Biochemist: What surface does this antibody Fv cover on its target, a bacterial L-dopachrome isomerase?

The target sequence is: MPFIKVQTNQKVKKEEELLKKLSAEMAEQLGKPESYIMTALEAELKMTFGGSTEKTAFIEVKSIGLKQSMTEELSQFICEFMEKELEIEQDRIYIEFADAPGAMWGWDGGTF

The starting Fv is: VH: EVTLKESGPALVKPTQTLTLTCTFSGFSLTTAGYVVGWIRQPPGKALEWLANIMWTGTKSYNPSLKNRLTISKDTSKNQVVLTMTNMDPVDTATYYCARNYKFGLDVWGQGTMVTVSS VL: DIQMTQSPSSLSASVGDRVTITCLASEDTGLLLAWYQQKPGKAPKLLIYANHRLQSGVPSRFSGSGSGTDYTLTISSLQPEDFATYYCQQQLLNPWTFGGGTKVEIK

Co-folded model of the target and the binder:
């Protein structure tokens, strides 16, 4: 159940490689088996942040059992990842964290 | 038919390194979704998960034993190998390899008893 | 780590009885809970995965239910072959953890 989506106005040269790296590192950060992780990328979007079209990203992290106490460390990790991999300054990154119960998560023709 | 079988020494002395091999058939650890893991059970006690290796080669370890465990696979031989260093009498247990598919350990080996004593 | 506490640790019941076994998790397992049956000298056998999904080949008298931290395995009509120890396991977070087991004895 973790789903991580990256939306950015930046071009990403090695999109598949970026997503695989994000998947492995987020599995470690969330303490979940990587087989549970889904990552998605929307690149080259028309975006503004603070009225500027400079480099920016919006990240969604949705997971079963995502606790508020985890979000500060996850934010630090994700911001460092985006700066390193996409050269996006950390103060131009928003992250939305969402927790979901298993009964609200569909899989294999049912819920959990 | 899917089967897994553990092999390795039945007796290990304290401080020695244990090496266990899981040989399996009826599936390939290159197929998406399959995971092979190791679980142990001390006599009369509960099950304890040790390590997993995924079809991608990604590994995960029980944090309480991480510095002592190494897991690897040889997909051409349908084998997974677990190495555990610095064995102690408290590590005496039956060791199982098992396949995980979806969200359950759906096929288990018969287990191999490992005794750690001088 | 998510700690799994099973109760009772053992029970005795007659053939035909409805048996329930409880598994309590130290934190929400997201319904990623499995149940195993283990007979003496044998490897565990998967009964239930993802809380309520019955593994292929498992009799329909076995069912799983629960949510959050509280989970239950039910045997609707106990059979002589159901003498075993039963374990719950969570698969939400590493390390995967098992309950302490419930031994079911048949009178």
């Amino acid at each position: 159940m973790p789903f991580i989506k990256v939306q950015t106005n930046q071009k990403v040269k090695k999109e598949e490689e970026l997503l695989k790296k994000l998947s492995a590192e987020m599995a470690e950060q969330l303490g979940k088996p990587e087989s549970y992780i889904m990552t998605a990328l929307e690149a080259e979007l028309k975006m503004t942040f603070g009225g500027s079209t400079e480099k920016t990203a919006f990240i969604e992290v949705k997971s079963i059992g995502l606790k508020q106490s985890m979000t500060e460390e996850l934010s630090q990790f994700i911001c460092e990842f985006m700066e390193k991999e996409l050269e996006i300054e950390q103060d131009r990154i928003y992250i939305e964290f969402a927790d979901a119960p298993g009964a609200m998560w569909g899989w294999d023709g049912g819920t959990f | 038919e899917v089967t897994l079988k553990e092999s390795g020494p039945a007796l290990v002395k304290p401080t020695q390194t244990l090496t266990l091999t899981c040989t399996f058939s009826g599936f390939s650890l290159t197929t998406a979704g399959y995971v092979v893991g190791w679980i142990r059970q001390p006599p009369g006690k509960a099950l304890e998960w040790l390590a997993n290796i995924m079809w991608t080669g990604t590994k995960s370890y029980n944090p309480s034993l991480k510095n002592r465990l190494t897991i690897s696979k040889d997909t051409s031989k349908n084998q997974v190998v677990l190495t555990m260093t610095n064995m102690d009498p408290v590590d005496t247990a039956t060791y199982y390899c098992a396949r995980n598919y979806k969200f359950g350990l759906d096929v288990w080996g018969q287990g191999t008893m490992v005794t750690v004593s001088s | 780590d998510i700690q799994m506490t099973q109760s009772p640790s053992s029970l005795s019941a007659s053939v035909g009885d409805r048996v329930t076994i409880t598994c309590l998790a130290s934190e929400d397992t997201g319904l990623l809970l499995a149940w195993y049956q283990q007979k003496p000298g044998k490897a565990p056998k998967l009964l239930i995965y993802a809380n309520h999904r019955l593994q292929s080949g498992v009799p329909s008298r076995f069912s799983g239910s629960g949510s959050g931290t509280d989970y239950t395995l039910t045997i609707s009509s106990l059979q002589p072959e159901d003498f075993a120890t039963y374990y719950c396991q969570q698969q939400l977070l590493n390390p995967w953890t098992f309950g302490g087991g419930t031994k079911v004895e048949i009178k």

Structural biologist: It spans target residues G31 to Y36, the C-terminal region from G102 to F112, and M1, I64 and K67. Numbering is sequential along each chain. All structures and outcomes here come from computational prediction, with no assay behind them. Each variant is compared with the parent sequence, meaning the best design so far.

Biochemist: Light-chain R53 forms a salt bridge with target D108, rests on W107 and hydrogen-bonds to the backbone of W107, D108 and T111. Is binding gained or reduced with R53F?

Structural biologist: Reduced, in the prediction. The new contacts are uncertain, but phenylalanine can supply neither the charge nor the hydrogen bonds.

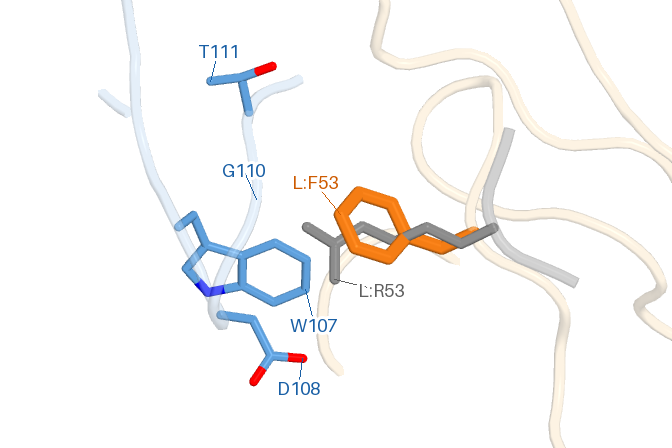
Light-chain R53F is shown with the old side chain gray, the new one orange, and target W107, D108 and T111 blue. Only one of the repeated predictions is pictured each time, with dashes for its possible hydrogen bonds; the text counts only contacts that most of the models share.

Biochemist: Light-chain N94 touches target P33 and shares a backbone hydrogen bond with G31. Is N94R an upgrade?

Structural biologist: No, a large predicted downgrade, with no reliable placement. A long cation may be unwelcome beside target K32.

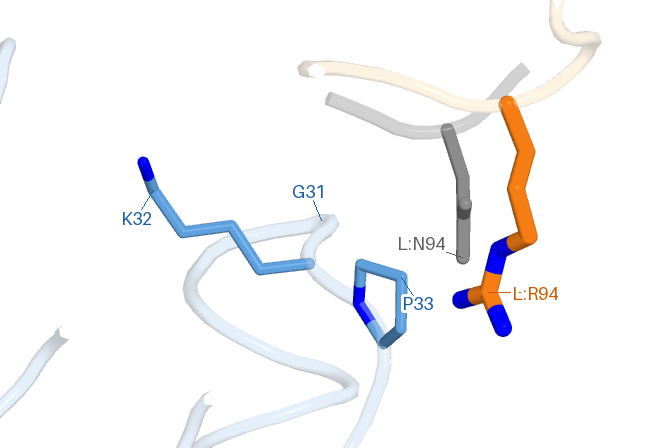
Light-chain N94R is shown with target G31, K32 and P33.

Biochemist: Heavy-chain F103, in CDR-H3, sits among target M1, Y36, W107 and F112. Does F103R reduce affinity?

Structural biologist: Yes, predicted affinity falls sharply. The geometry is unresolved, but burying a charge among those largely aromatic residues is probably costly.

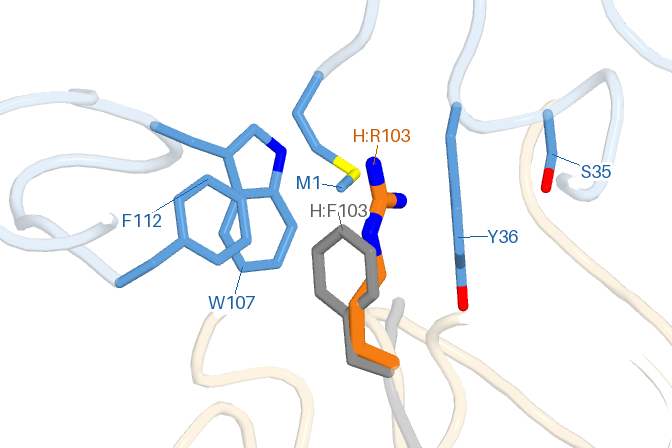
Heavy-chain F103R is shown with target M1, Y36, W107 and F112.

Biochemist: Light-chain L93 lies against target K32. How would you classify the effect of L93D on binding?

Structural biologist: Decreased, as modelled, with no trustworthy structure. This position may need to cover the lysine's hydrocarbon stem more than to match its charge.

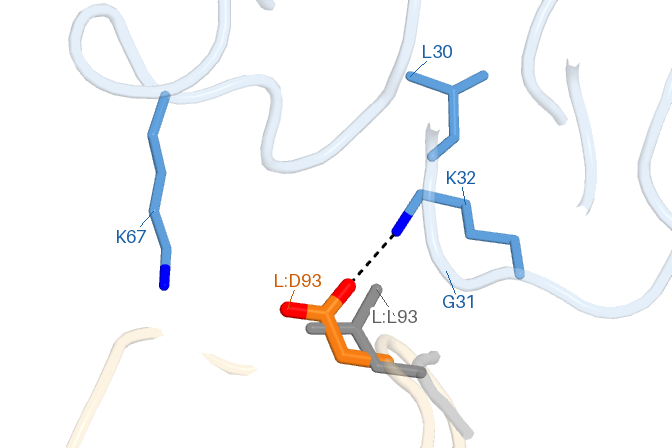
Light-chain L93D is shown with target K32 and K67.

Biochemist: Back at light-chain R53, which holds target D108 and the surrounding loop, is binding gained or reduced with R53S?

Structural biologist: Greatly reduced, by prediction. Contacts can't be assigned, but serine presumably gives up the packing on W107 along with arginine's charge and reach.

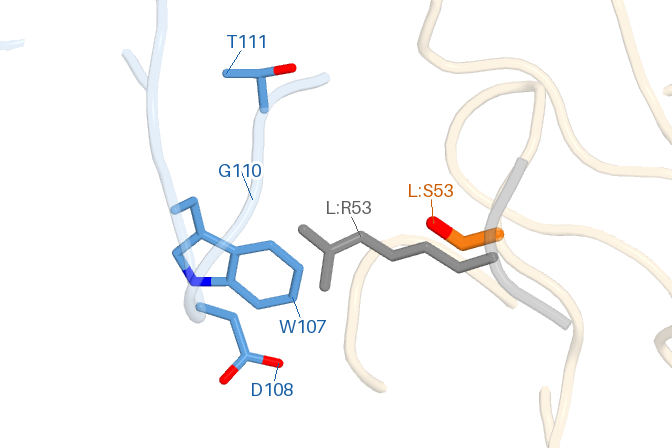
Light-chain R53S is shown with target W107, D108 and T111.

Biochemist: Light-chain L31, in CDR-L1, contacts target G102, A103 and F112. Is L31G an upgrade?

Structural biologist: Yes, a predicted upgrade, and it enters the parent sequence. Glycine only grazes F112, but light-chain A50 now meets that ring, and light-chain H52 bonds to the target's T111 backbone. Removing bulk probably lets CDR-L2 settle closer.

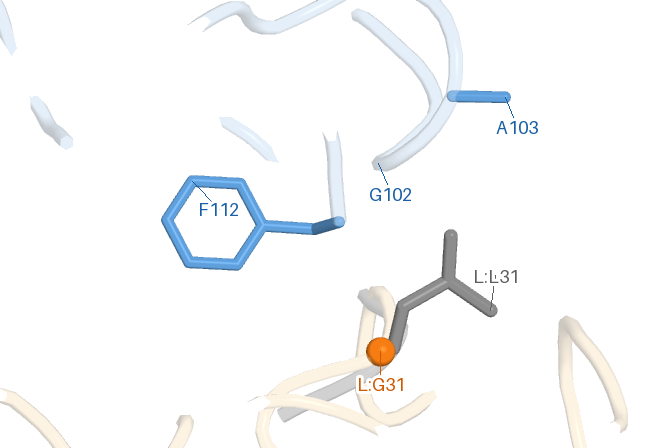
Light-chain L31G is shown with target G102, A103 and F112.

Biochemist: Light-chain N94 meets target G31 and P33. Does N94L reduce affinity?

Structural biologist: No, computed affinity rises greatly, so the mutation is kept. Leucine preserves the backbone bond to G31 and lies against both K32 and P33, whose hydrocarbon portions likely suit a nonpolar partner.

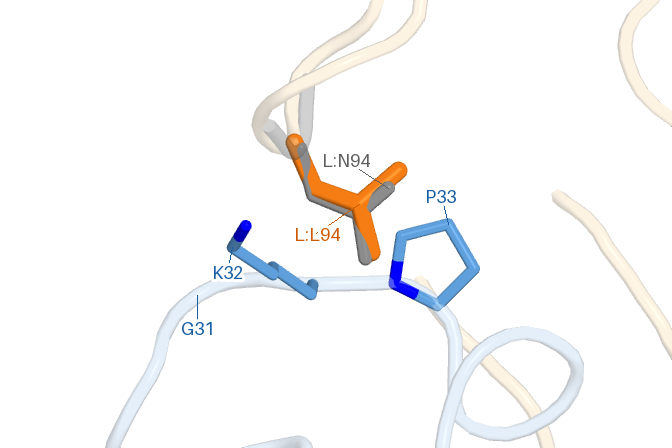
Light-chain N94L is shown with target G31, K32 and P33.

Biochemist: With that leucine against target K32 and P33, how would you classify light-chain L94W?

Structural biologist: Predicted binding is decreased. Tryptophan retains those contacts and adds packing on G31, so the contacts don't explain the loss. It may simply be too bulky.

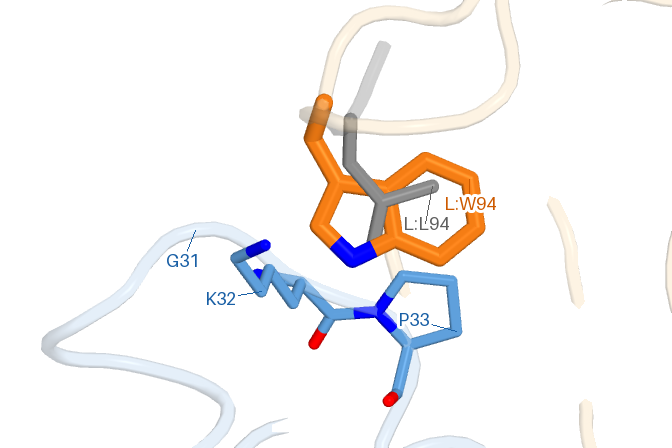
Light-chain L94W is shown with target G31, K32 and P33.

Biochemist: Heavy-chain M54, in CDR-H2, rests on target E34 and S35. Is binding gained or reduced with M54E?

Structural biologist: Gained, by a large predicted margin, and M54E joins the parent sequence. Glutamate touches P33 and E34 and hydrogen-bonds to the backbone of E34 and S35. Heavy-chain T56 also gains a bond to target E34, and the light-chain L92 backbone to target K32. The carboxylate probably caps the start of a target helix, outweighing repulsion from E34.

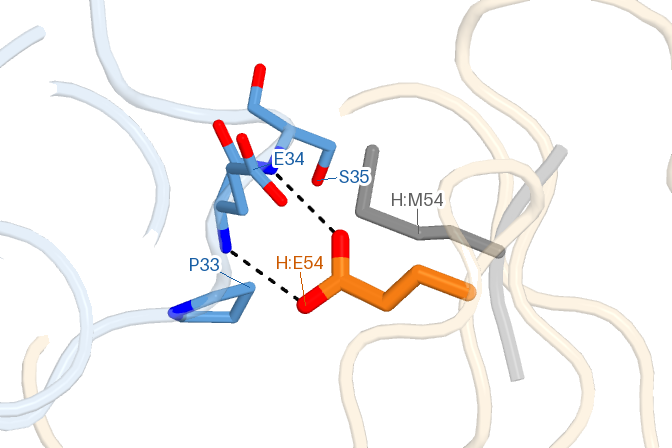
Heavy-chain M54E is shown with target P33, E34 and S35.

Biochemist: Heavy-chain F103 now contacts target Y36, W107 and F112. Is F103W an upgrade?

Structural biologist: No, more of a sidegrade in the prediction, so phenylalanine stays. Tryptophan meets the same residues, suggesting that either aromatic serves.

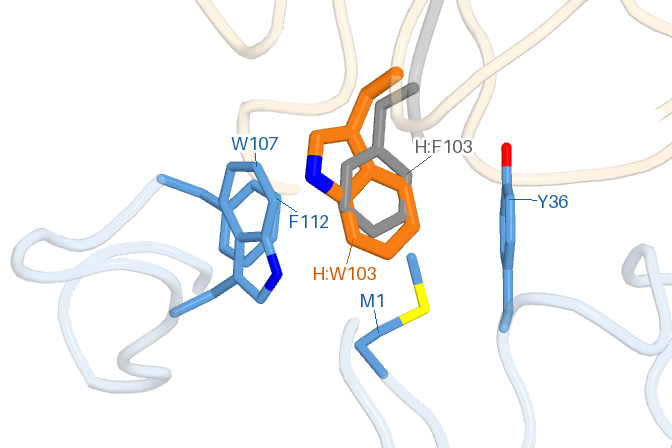
Heavy-chain F103W is shown with target Y36, W107 and F112.

Biochemist: Light-chain H52 hydrogen-bonds to the backbone of target T111. Does H52W reduce affinity?

Structural biologist: No, modelled affinity seems steady, and histidine stays. Tryptophan makes the same bond, which may be what matters here.

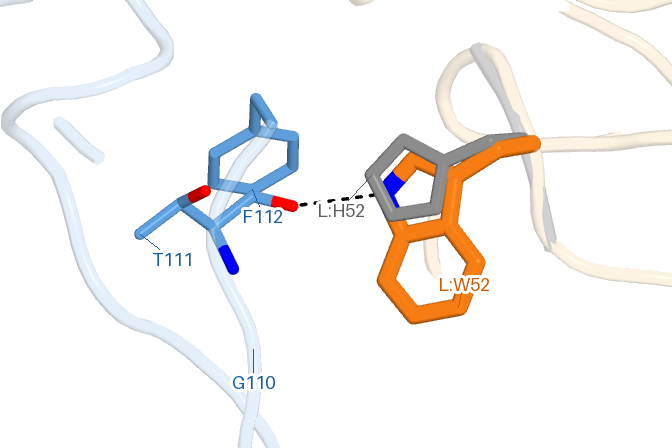
Light-chain H52W is shown with target G110, T111 and F112.

Biochemist: Light-chain Y49, a framework residue, leans on target W107. How would you classify Y49M?

Structural biologist: Predicted binding is unchanged, so it isn't adopted. Methionine also covers W107, apparently well enough, although light-chain N51 loses a hydrogen bond to the target's F112 backbone.

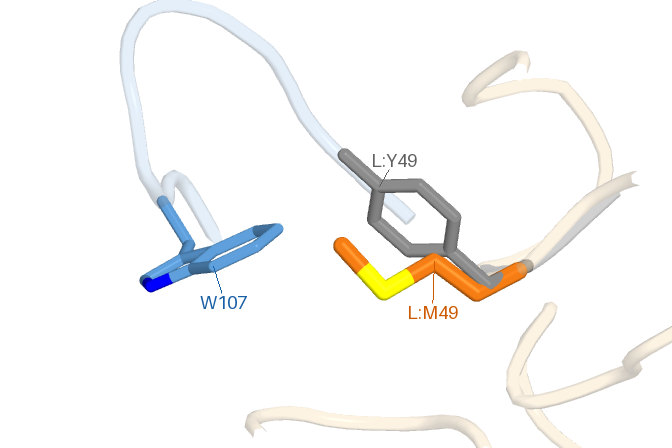
Light-chain Y49M is shown with target W107.

Biochemist: Returning to light-chain L93 against target K32, is binding gained or reduced with L93Y?

Structural biologist: Neither; it's predicted to be unchanged, and leucine remains. Tyrosine still covers K32, reaches target M70 and bonds to the G65 backbone. Light-chain L92 loses its bond to K32, perhaps cancelling those additions.

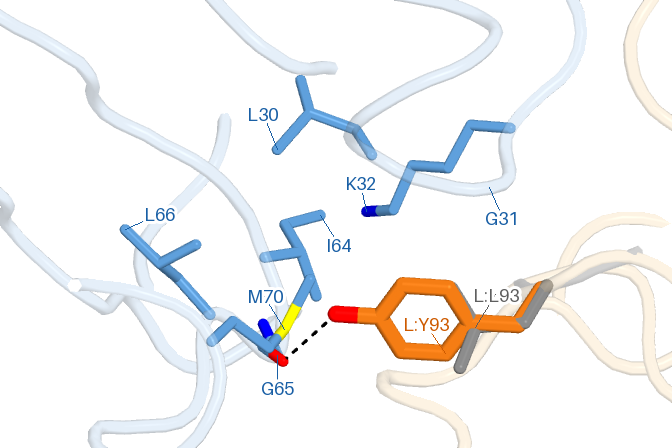
Light-chain L93Y is shown with target K32, G65 and M70.

Biochemist: Light-chain Q91 hydrogen-bonds to target Y36 through both backbone and side chain. Is Q91I an upgrade?

Structural biologist: No, a computed sidegrade that isn't carried forward. The backbone bond survives, while light-chain L92 trades its bond to target K32 for packing. The glutamine side chain looks dispensable.

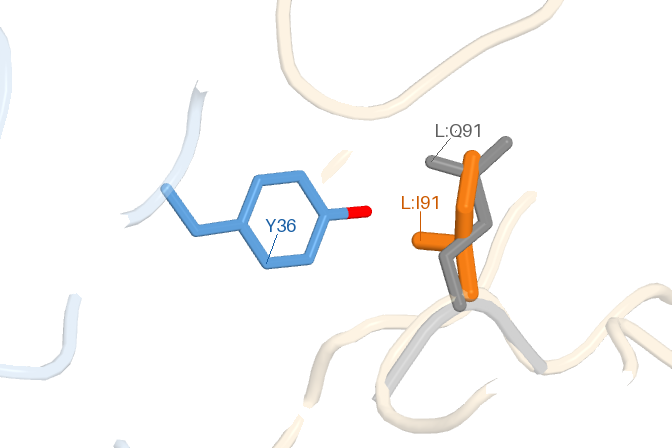
Light-chain Q91I is shown with target Y36.

Biochemist: Light-chain L94 now lies across target G31, K32 and P33. Does the reversion L94N reduce affinity?

Structural biologist: Yes, predicted affinity decreases. Asparagine keeps the backbone bond and contact with G31 but loses K32 and P33, supporting a role for nonpolar packing.

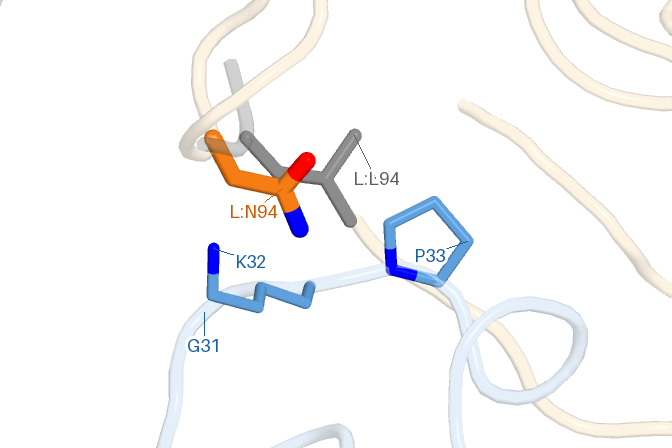
Light-chain L94N is shown with target G31, K32 and P33.

Biochemist: Light-chain L32 touches target M1 and F112. How would you classify L32Y?

Structural biologist: Modelled binding is decreased. Tyrosine bonds to the M1 backbone and contacts Y36, I64 and F112, and heavy-chain F103 reaches M1. However, light-chain N51 loses its bond to F112, so the larger ring may disturb the neighbouring fit.

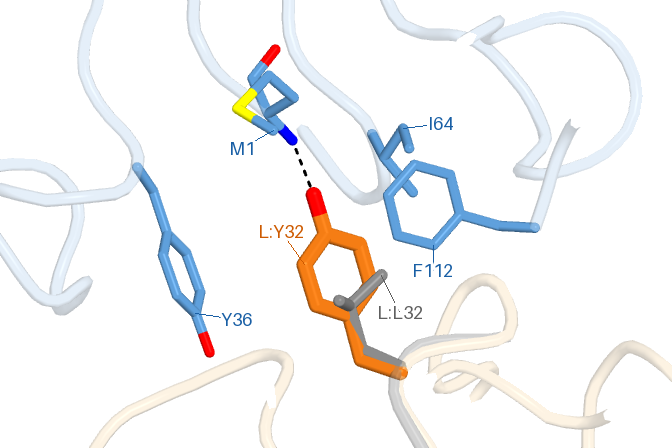
Light-chain L32Y is shown with target M1, Y36, I64 and F112.

Biochemist: Light-chain G30 just brushes target I64, G102 and F112. Is binding gained or reduced with G30L?

Structural biologist: Reduced, as computed. Leucine meets I64, but light-chain A50, N51 and H52 lose their hold on target T111 and F112. The added bulk probably props CDR-L2 away.

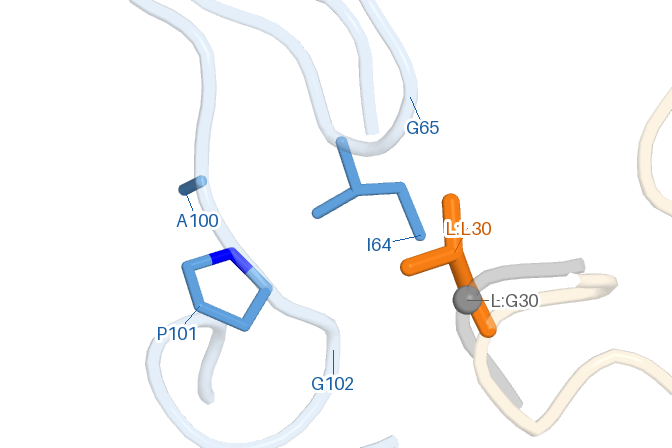
Light-chain G30L is shown with target I64, G65 and G102.

Biochemist: Light-chain G31 makes only glancing contact with target F112. Is G31V an upgrade?

Structural biologist: No, a predicted downgrade. Valine rests on F112, heavy-chain K102 gains a salt bridge to target D108, and light-chain R53 bonds to the T111 backbone, yet light-chain N51 loses its bond to F112. As with leucine here, a side chain seems to hinder close approach.

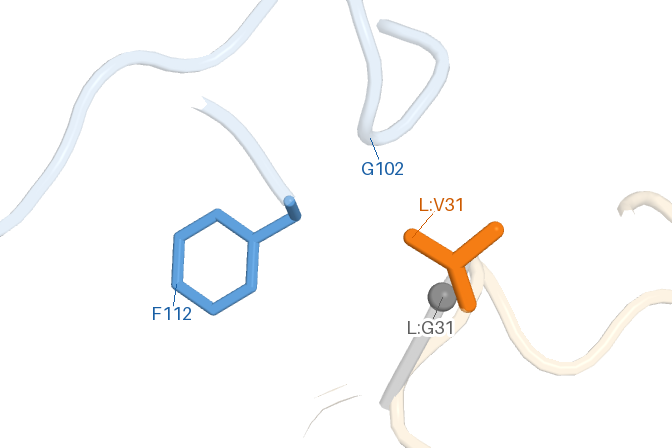
Light-chain G31V is shown with target G102 and F112.

Biochemist: Which design ranks best overall?

Structural biologist: The one combining heavy-chain M54E with light-chain L31G+N94L. It is predicted to bind far better than the start, with a confidently modelled interface.

Its sequence is: VH: EVTLKESGPALVKPTQTLTLTCTFSGFSLTTAGYVVGWIRQPPGKALEWLANIEWTGTKSYNPSLKNRLTISKDTSKNQVVLTMTNMDPVDTATYYCARNYKFGLDVWGQGTMVTVSS VL: DIQMTQSPSSLSASVGDRVTITCLASEDTGGLLAWYQQKPGKAPKLLIYANHRLQSGVPSRFSGSGSGTDYTLTISSLQPEDFATYYCQQQLLLPWTFGGGTKVEIK

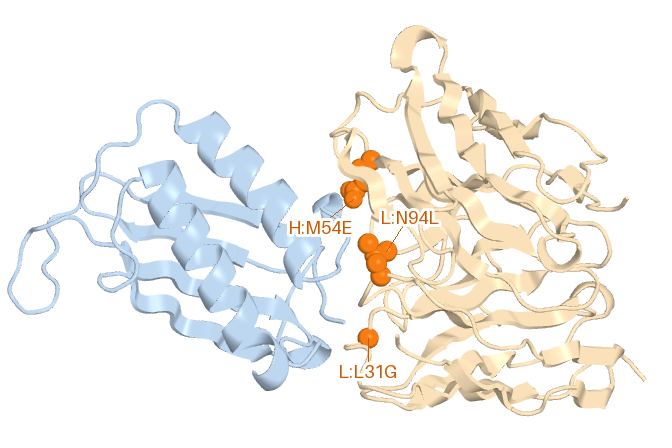
The whole final complex is shown with the target pale blue, the binder pale orange, and side chains that differ from the start as orange spheres.

Biochemist: What does this target want from a binder?

Structural biologist: Around the target's C-terminal loop, the predictions favor an aromatic at heavy-chain 103 and arginine at light-chain 53. Along target G31 to S35, they favor glutamate at heavy-chain 54 to engage the backbone, a medium nonpolar residue such as leucine at light-chain 94, and leucine or tyrosine at light-chain 93. They prefer glycine at light-chain 30 and 31, and leucine over tyrosine at 32. Light-chain 49, 52 and 91 tolerate the tested replacements, which preserve their main contact.

They argue against arginine at heavy-chain 103 or light-chain 94, tryptophan or asparagine at light-chain 94, aspartate at light-chain 93, and extra bulk in CDR-L1, where a new local contact can come at the expense of CDR-L2's hold on the target.